Q: The target is a bacterial DNA-binding protein: MADDHAEIEKTFNEAVNMAPAELEKFLDTDDSKRVGWKGEDGDGKGESVGHASGRRIVEIKRTKKADRSDDDYKHMKKVVSYVHRHLAQGGPAKDVEHSDWRYSLMNWGHDPLK

The starting binder is a nanobody: QVQLQESGGGLVQAGGSLRLSCTTSGFTDRRSSLSWFRQAPGEEREFVGAIFPSINYTDYADSVKGRFTISRDNAKNTFYLQMNSLKTEDTAVYYCAKKSLERIGGSWYMYSYWGQGTQVTVSS

A model of the two together, with the target as the first chain:
């Protein structure tokens, strides 16, 4: 089933619950930079896949709907998939607020505590 | 305390339909998900589908996609698994489970709650 852009936008806006400025601020933190996989570089600078995704999400959120590229929509679908899978997995039983699970989700624009 | 109770299981002919219910006591809030799992004899427990009310999304295993639908009633205490076009391989004990992100004493916890299961048998 091929997704259309309107459905992708709807699910993306539901999954990404952090405002662009809020996400940008989190991306500057040590916790944001520490979490996530760096082995197959997200952008080739030692940055995690999740941190790079967060920066991309900020760019997309600040791009007018009519100006969003096919690559933007591909990334939006990836974000929705990531958020849904990781919410279904769930976080640690204790101290969810300071968990790598929460921080990883936040890099992808979703704070599970909101 | 949260308790989950499944109902609606039974015997049904292949190609038929059945609706399972999961009633939750103590159910609250938008920081939880409800999932359906199933387990056939001698098999591992298998994910069937989940609903994530806070993001208005449902997800399904490939084996049931298009045939099964998860929904929630407006009363907020009951979730359903509508099973259509049933096959003999859908025979299993079906469980509902809830993962709930809860704040207790200023800390955040993830709790998992499980029902007792309900038997679904699909005959050919």
């Amino acid at each position: 089933m091929a997704d259309d852009h309107a459905e992708i936008e709807k699910t993306f806006n539901e999954a990404v619950n952090m405002a662009p400025a809020e996400l940008e601020k989190f991306l500057d933190t040590d916790d944001s930079k520490r979490v996530g996989w760096k082995g197959e570089d997200g952008d080739g600078k030692g940055e995690s896949v999740g941190h790079a995704s967060g920066r991309r999400i900020v760019e997309i959120k600040r791009t007018k709907k009519a100006d969003r590229s096919d690559d933007d929509y591909k990334h939006m679908k990836k974000v929705v998939s990531y958020v849904h899978r990781h919410l279904a997995q769930g976080g640690p039983a204790k101290d969810v607020e300071h968990s790598d699970w929460r921080y990883s989700l936040m890099n992808w624009g979703h704070d599970p505590l909101k | 305390q949260v308790q989950l109770q499944e109902s609606g299981g039974g015997l049904v002919q292949a190609g038929g339909s059945l609706r399972l219910s999961c009633t939750t006591s103590g159910f609250t809030d938008r920081r939880s998900s409800l999932s359906w799992f199933r387990q056939a004899p001698g098999e591992e427990r298998e994910f069937v589908g989940a609903i994530f009310p806070s993001i208005n999304y449902t997800d399904y295993a490939d084996s049931v996609k298009g045939r099964f639908t998860i929904s929630r009633d407006n009363a907020k205490n009951t979730f359903y698994l509508q099973m259509n076009s049933l096959k003999t391989e859908d025979t299993a004990v079906y469980y509902c489970a809830k993962k709930s992100l809860e704040r207790i004493g200023g800390s955040w916890y993830m709790y998992s709650y499980w029902g007792q299961g309900t038997q679904v048998t699909v005959s050919s």

Where do they meet?

A: Numbering runs sequentially along each chain, without an antibody scheme. In the binder's CDR2, Phe52, Ile55 and Tyr57 rest on a target helix carrying His84, Leu87 and Ala88. CDR3 follows the target loop from Gly90 to Val96, pairing with its backbone, and also reaches target Trp101, Pro112 and Leu113. All structures and binding effects here are computed, not measured.

Q: What does R31H+M110I do?

A: Binder Arg31, in CDR1, grazes target Pro112, Leu113 and Lys114. Met110, in CDR3, lies against target Gly90, Gly91 and Trp101 and shares a backbone hydrogen bond with Ala93. Predicted binding is reduced, so the starting design remains the current lead. The variant has no reliable pose, and the effects of the two substitutions cannot be separated.

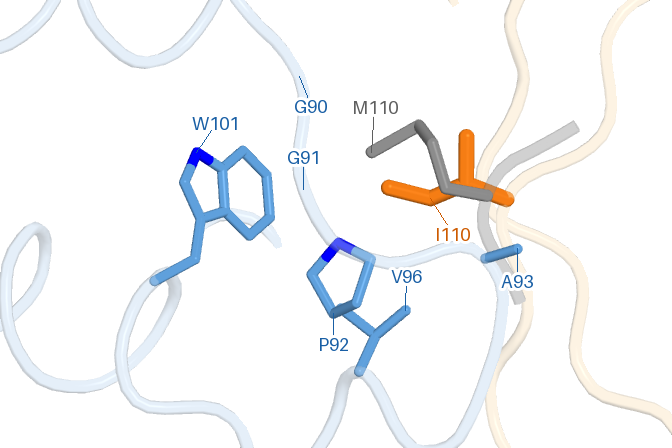
M110I beside target Gly90, Gly91, Ala93 and Trp101, with the old side chain gray, the new one orange and target residues blue. Throughout, dashed lines are the polar contacts of just the one model drawn; the text counts only contacts that most of the models share.

Q: And L101F?

A: The binder's Leu101, in CDR3, sits against target Val96, Pro112 and Leu113. Phenylalanine is predicted to weaken binding. Its contacts are uncertain, but the ring may be too bulky for this hydrophobic patch.

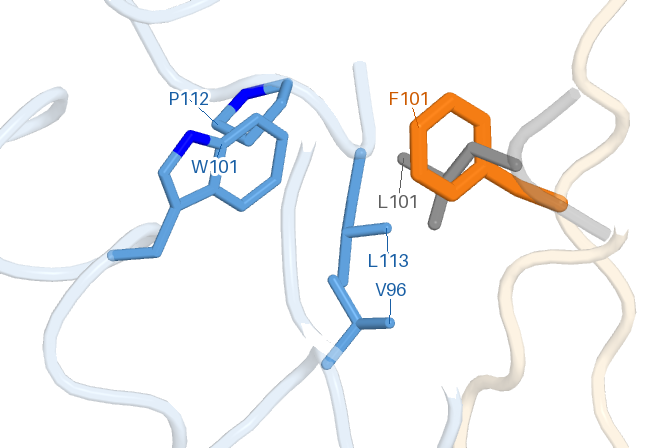
L101F with target Val96, Trp101, Pro112 and Leu113.

Q: How does M110V fare?

A: This replaces the methionine lying across target Gly90, Gly91 and Trp101. Predicted binding is greatly reduced, and no dependable pose emerges. Valine is short and branches next to the backbone, so it probably cannot span the same surface.

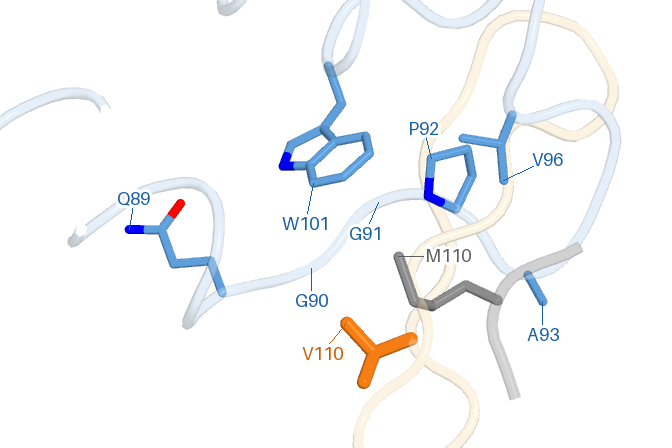
M110V laid onto the earlier design's pose, near target Gly90, Gly91, Ala93 and Trp101.

Q: What about K99N+M110L?

A: Binder Lys99, in CDR3, touches target Gly90, which Met110 also contacts along with Gly91 and Trp101. The pair is predicted to weaken binding. The variant cannot be placed with confidence, and either substitution could be responsible.

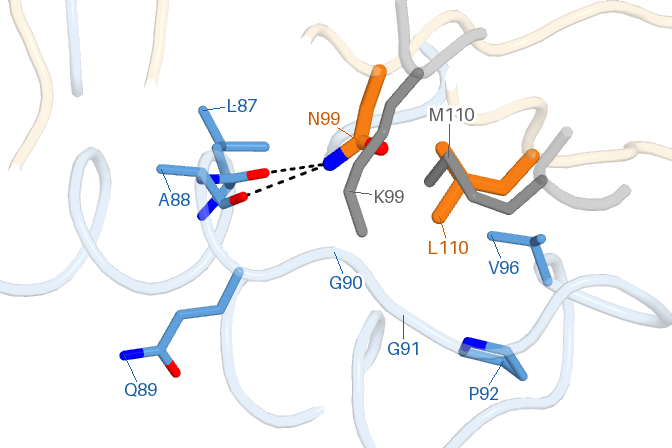
K99N+M110L along target Leu87 through Pro92.

Q: What happens with W108S?

A: Trp108, in the binder's CDR3, forms backbone hydrogen bonds with target Asp95 and Val96 and leans on Leu113. With serine, predicted binding is sharply reduced, and the pose is unresolved. Serine has the same backbone groups, so the likely loss is the large ring, which may hold this stretch in position for pairing.

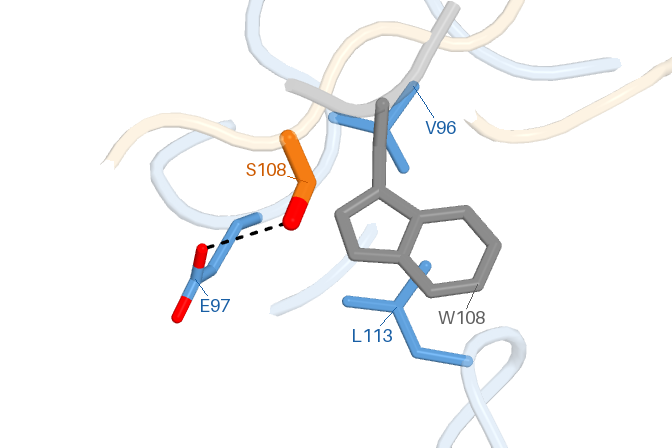
W108S near target Val96, Glu97 and Leu113.

Q: And W108R?

A: The same backbone pairing and contact with target Leu113 are at stake. Arginine is predicted to weaken binding greatly, again without a trustworthy pose. A long, flexible, charged side chain apparently cannot stand in for a broad aromatic one.

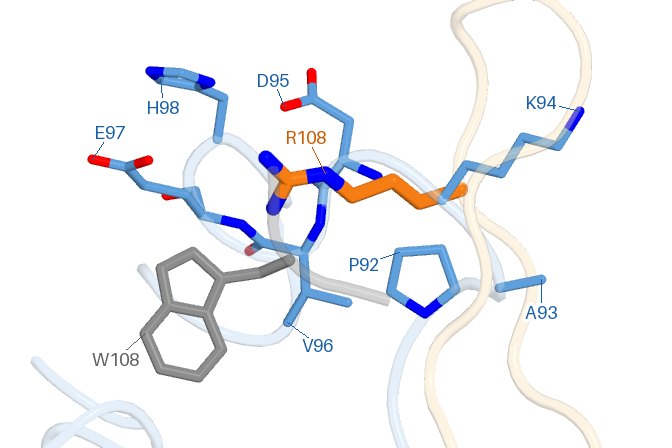
W108R laid onto the earlier design's pose, beside target Pro92 through His98.

Q: What does M110Y do?

A: Tyrosine takes the place of the methionine on target Gly90, Gly91 and Trp101. Predicted binding is reduced. No new contacts can be assigned reliably, though a rigid ring may follow this loop less easily than a flexible chain.

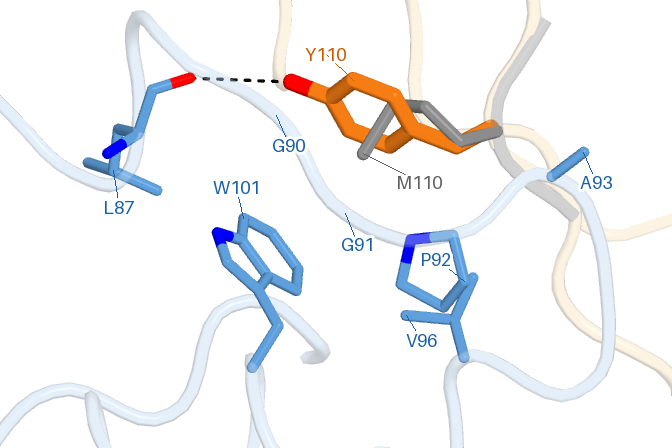
M110Y among target Leu87, Gly90, Gly91, Ala93 and Trp101.

Q: How about F52N?

A: Binder Phe52, in CDR2, rests on Leu87 and Ala88 of the target helix. Predicted binding is improved, and this variant becomes the current lead. Asn52 only brushes target His84, while binder Ile55 gains contact with target Glu14. Removing the ring may let CDR2 settle differently, so the benefit could lie outside the substituted residue.

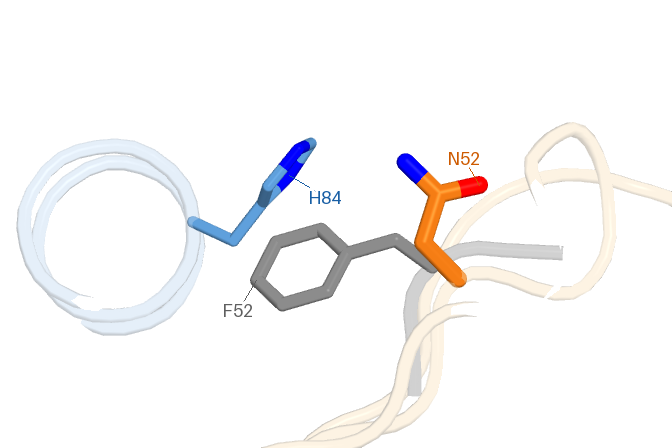
F52N near target His84, with the old binder laid onto the new pose.

Q: What does I55T do on that background?

A: Binder Ile55 now touches target Glu14 and His84. Threonine is predicted to strengthen binding and joins F52N in the current lead. It makes only light contact with Glu14, so added packing does not explain the gain. A smaller, polar side chain may be easier to accommodate beside a carboxylate.

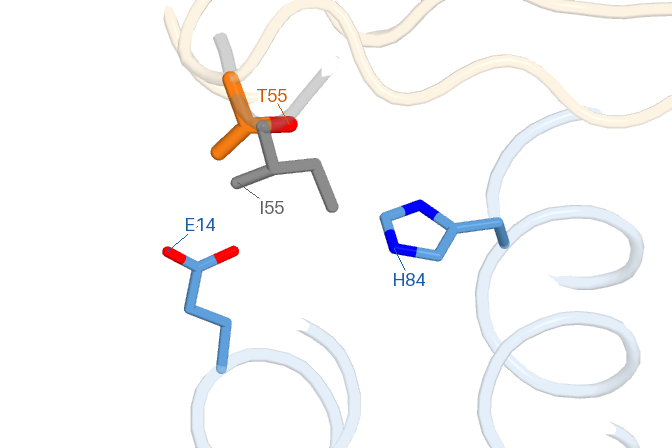
I55T with target Glu14 and His84.

Q: And R31Y+M110L?

A: Binder Arg31 skims target Pro112 and Lys114, while Met110 still covers Gly90, Gly91 and Trp101. Predicted binding is greatly reduced. Tyr31 meets target Leu87 and Pro112. Leu110 keeps methionine's other contacts but loses target Gly90, whose backbone now hydrogen-bonds to binder Lys99. Leucine's branch may fit the loop poorly, but neither substitution is tested alone.

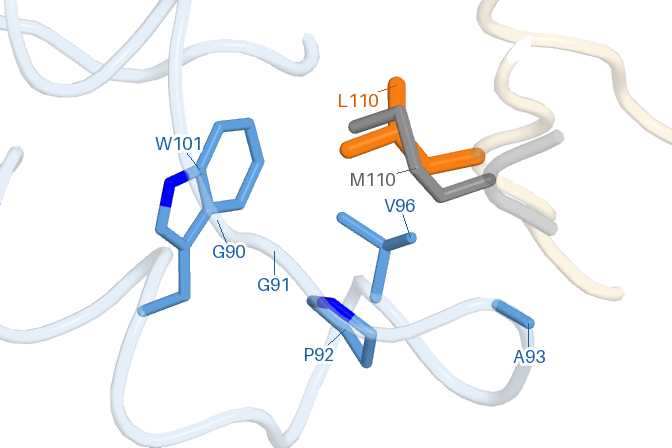
M110L against target Gly90, Gly91, Ala93 and Trp101.

Q: What comes of T55K?

A: Binder Thr55 lightly touches target Glu14. Lysine is predicted to weaken binding. Despite its opposite charge, it too only grazes Glu14. Elsewhere, target Arg85 loses both a salt bridge with binder Asp59 and a hydrogen bond with the backbone of binder Tyr60. The longer side chain may shift how CDR2 sits.

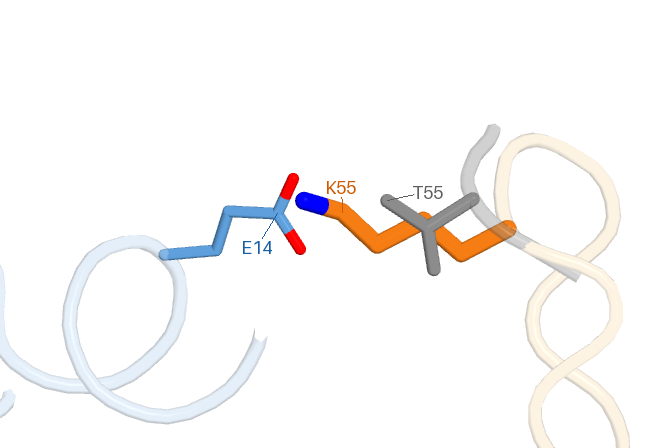
T55K beside target Glu14.

Q: What about L101I+S107E?

A: In CDR3, Leu101 contacts target Val96, Pro112 and Leu113, whereas Ser107 has no consistent partner. Predicted binding is improved, and both substitutions enter the current lead. Binder Ile101 lies against target Trp101 and Pro112. In CDR2, Asn52 gains a hydrogen bond to target Glu14, and Thr55 reaches target Lys10. Binder Glu107 sits near target Asp95, a pairing of like charges that does not explain a gain. Isoleucine may seat the binder better, but the credit belongs to the pair.

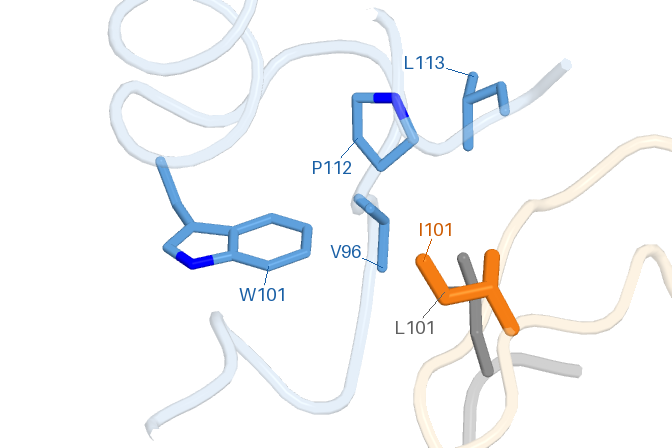
L101I with target Val96, Trp101, Pro112 and Leu113.

Q: How does W108L fare?

A: In the current lead, Trp108 touches target Glu97 and Leu113 and pairs with the backbone of Asp95 and Val96. Leucine is predicted to weaken binding greatly, and no reliable pose results. Taken with serine and arginine, this suggests that the site needs tryptophan's size and flat shape, beyond simple hydrophobicity.

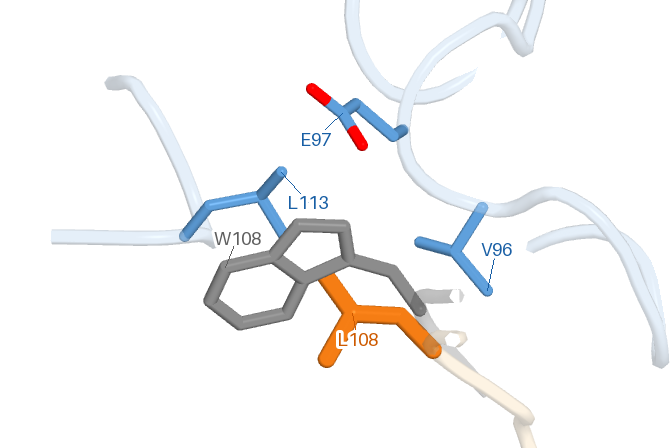
W108L near target Val96, Glu97 and Leu113.

Q: And D59W?

A: Binder Asp59, in CDR2, forms the salt bridge with target Arg85. Predicted binding is reduced. Trp59 rests against Arg85 but cannot pair with its charge. Binder Phe47 loses contact with that arginine, and the links from Asn52 to target Glu14 and from Thr55 to target Lys10 disappear. CDR3 gains packing on target Val96 and Ala93, apparently too little to compensate.

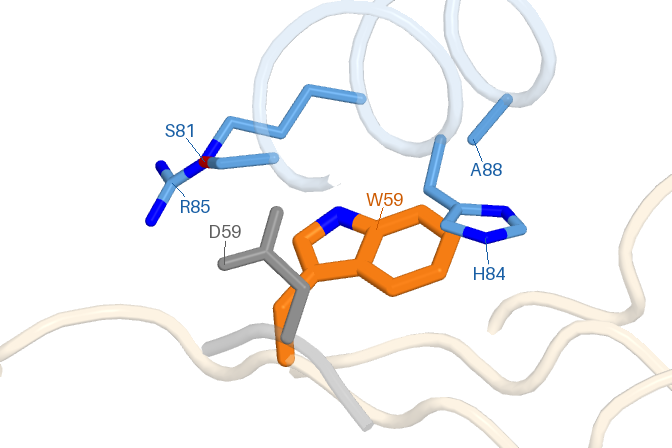
D59W beside target Ser81, His84, Arg85 and Ala88.

Q: What does M110Y do in the current lead?

A: Binder Met110 still lies on target Gly90, Gly91 and Trp101, with its backbone bonded to Ala93. Tyrosine is predicted to weaken binding here too. It adds hydrogen bonds to the target backbone at Leu87, Ala88, Gln89 and Pro92, and binder Arg30 and Arg31 bond to the target's tail. However, binder Asn52, Thr55 and Lys99 lose their respective links to target Glu14, Lys10 and Gly90. The ring may gain its local bonds by displacing the rest of the binder.

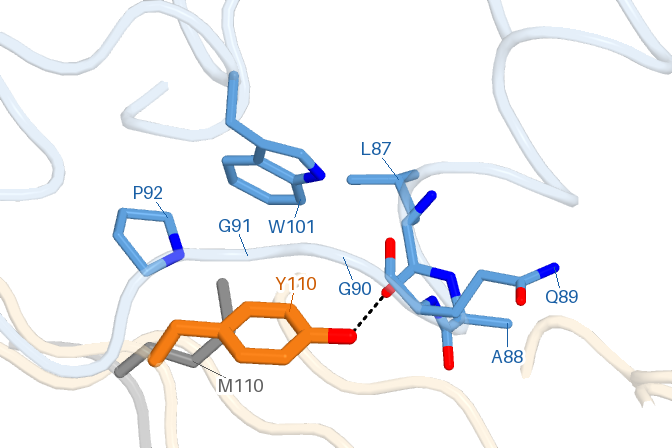
M110Y with target Leu87 through Pro92 and Trp101.

Q: What happens with Y57F+D59N?

A: Binder Tyr57 lies against target Thr11, Val80 and His84, and Asp59 pairs with target Arg85. Predicted binding is reduced. Phe57 keeps the same neighbours, while Asn59 trades the salt bridge for a hydrogen bond to target Ser81. Binder Asn52 and Thr55 again lose their links to Glu14 and Lys10. The missing charge is a plausible cause, in line with D59W, though tyrosine's hydroxyl may also matter.

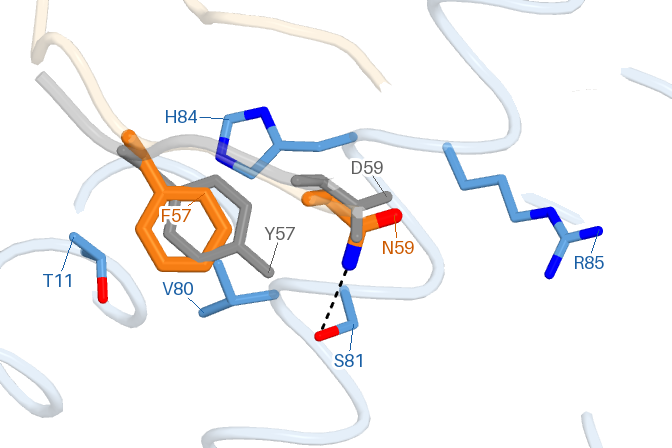
Y57F+D59N with target Thr11, Val80, Ser81, His84 and Arg85.

Q: And T55D+E107S?

A: Binder Thr55 contacts target Lys10 and Glu14, and Glu107 is close to target Asp95. The combination is predicted to weaken binding. Ser107 has no steady contact, while Asp55 brings a negative charge beside target Glu14. Binder Asn52 loses its bond to that glutamate, and Phe47 leaves target Ala88. Repulsion at Glu14 is a reasonable explanation, but reverting position 107 could contribute.

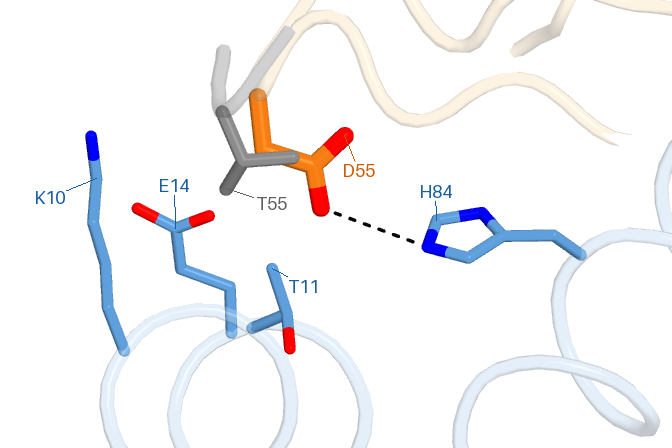
T55D near target Lys10, Thr11, Glu14 and His84.

Q: Which design comes out best overall?

A: The one carrying F52N+I55T+L101I+S107E, whose predicted binding is greatly improved over the start and whose interface is modelled with confidence.

Its sequence is: QVQLQESGGGLVQAGGSLRLSCTTSGFTDRRSSLSWFRQAPGEEREFVGAINPSTNYTDYADSVKGRFTISRDNAKNTFYLQMNSLKTEDTAVYYCAKKSIERIGGEWYMYSYWGQGTQVTVSS

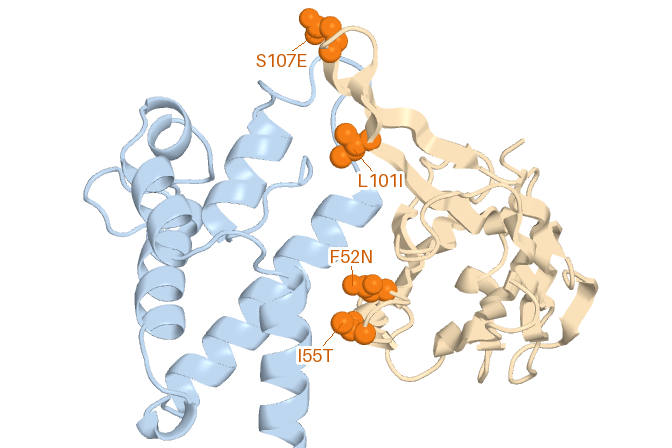
The whole final complex, with the target pale blue, the binder pale orange and side chains that differ from the start as orange spheres.

Q: What does this target want from a binder?

A: The predictions favor a CDR3 that pairs with the target backbone at Ala93, Asp95 and Val96, with a broad tryptophan at binder position 108 and a flexible, unbranched methionine at 110. They favor isoleucine at binder position 101, against target Trp101 and Pro112, together with glutamate at 107, whose own contribution is unresolved.

In CDR2, they favor small, neutral, polar side chains at 52 and 55 near target Glu14, and a negative charge at 59 for target Arg85. Binder Tyr57 and the framework residues Phe47 and Tyr60 complete the modelled contact with the helices.

They argue against replacing Trp108, putting branched or aromatic side chains at 110, placing phenylalanine at 52 or 101, adding charge at 55 or removing it at 59. New local contacts appear to be a poor trade when they cost interactions elsewhere in the interface.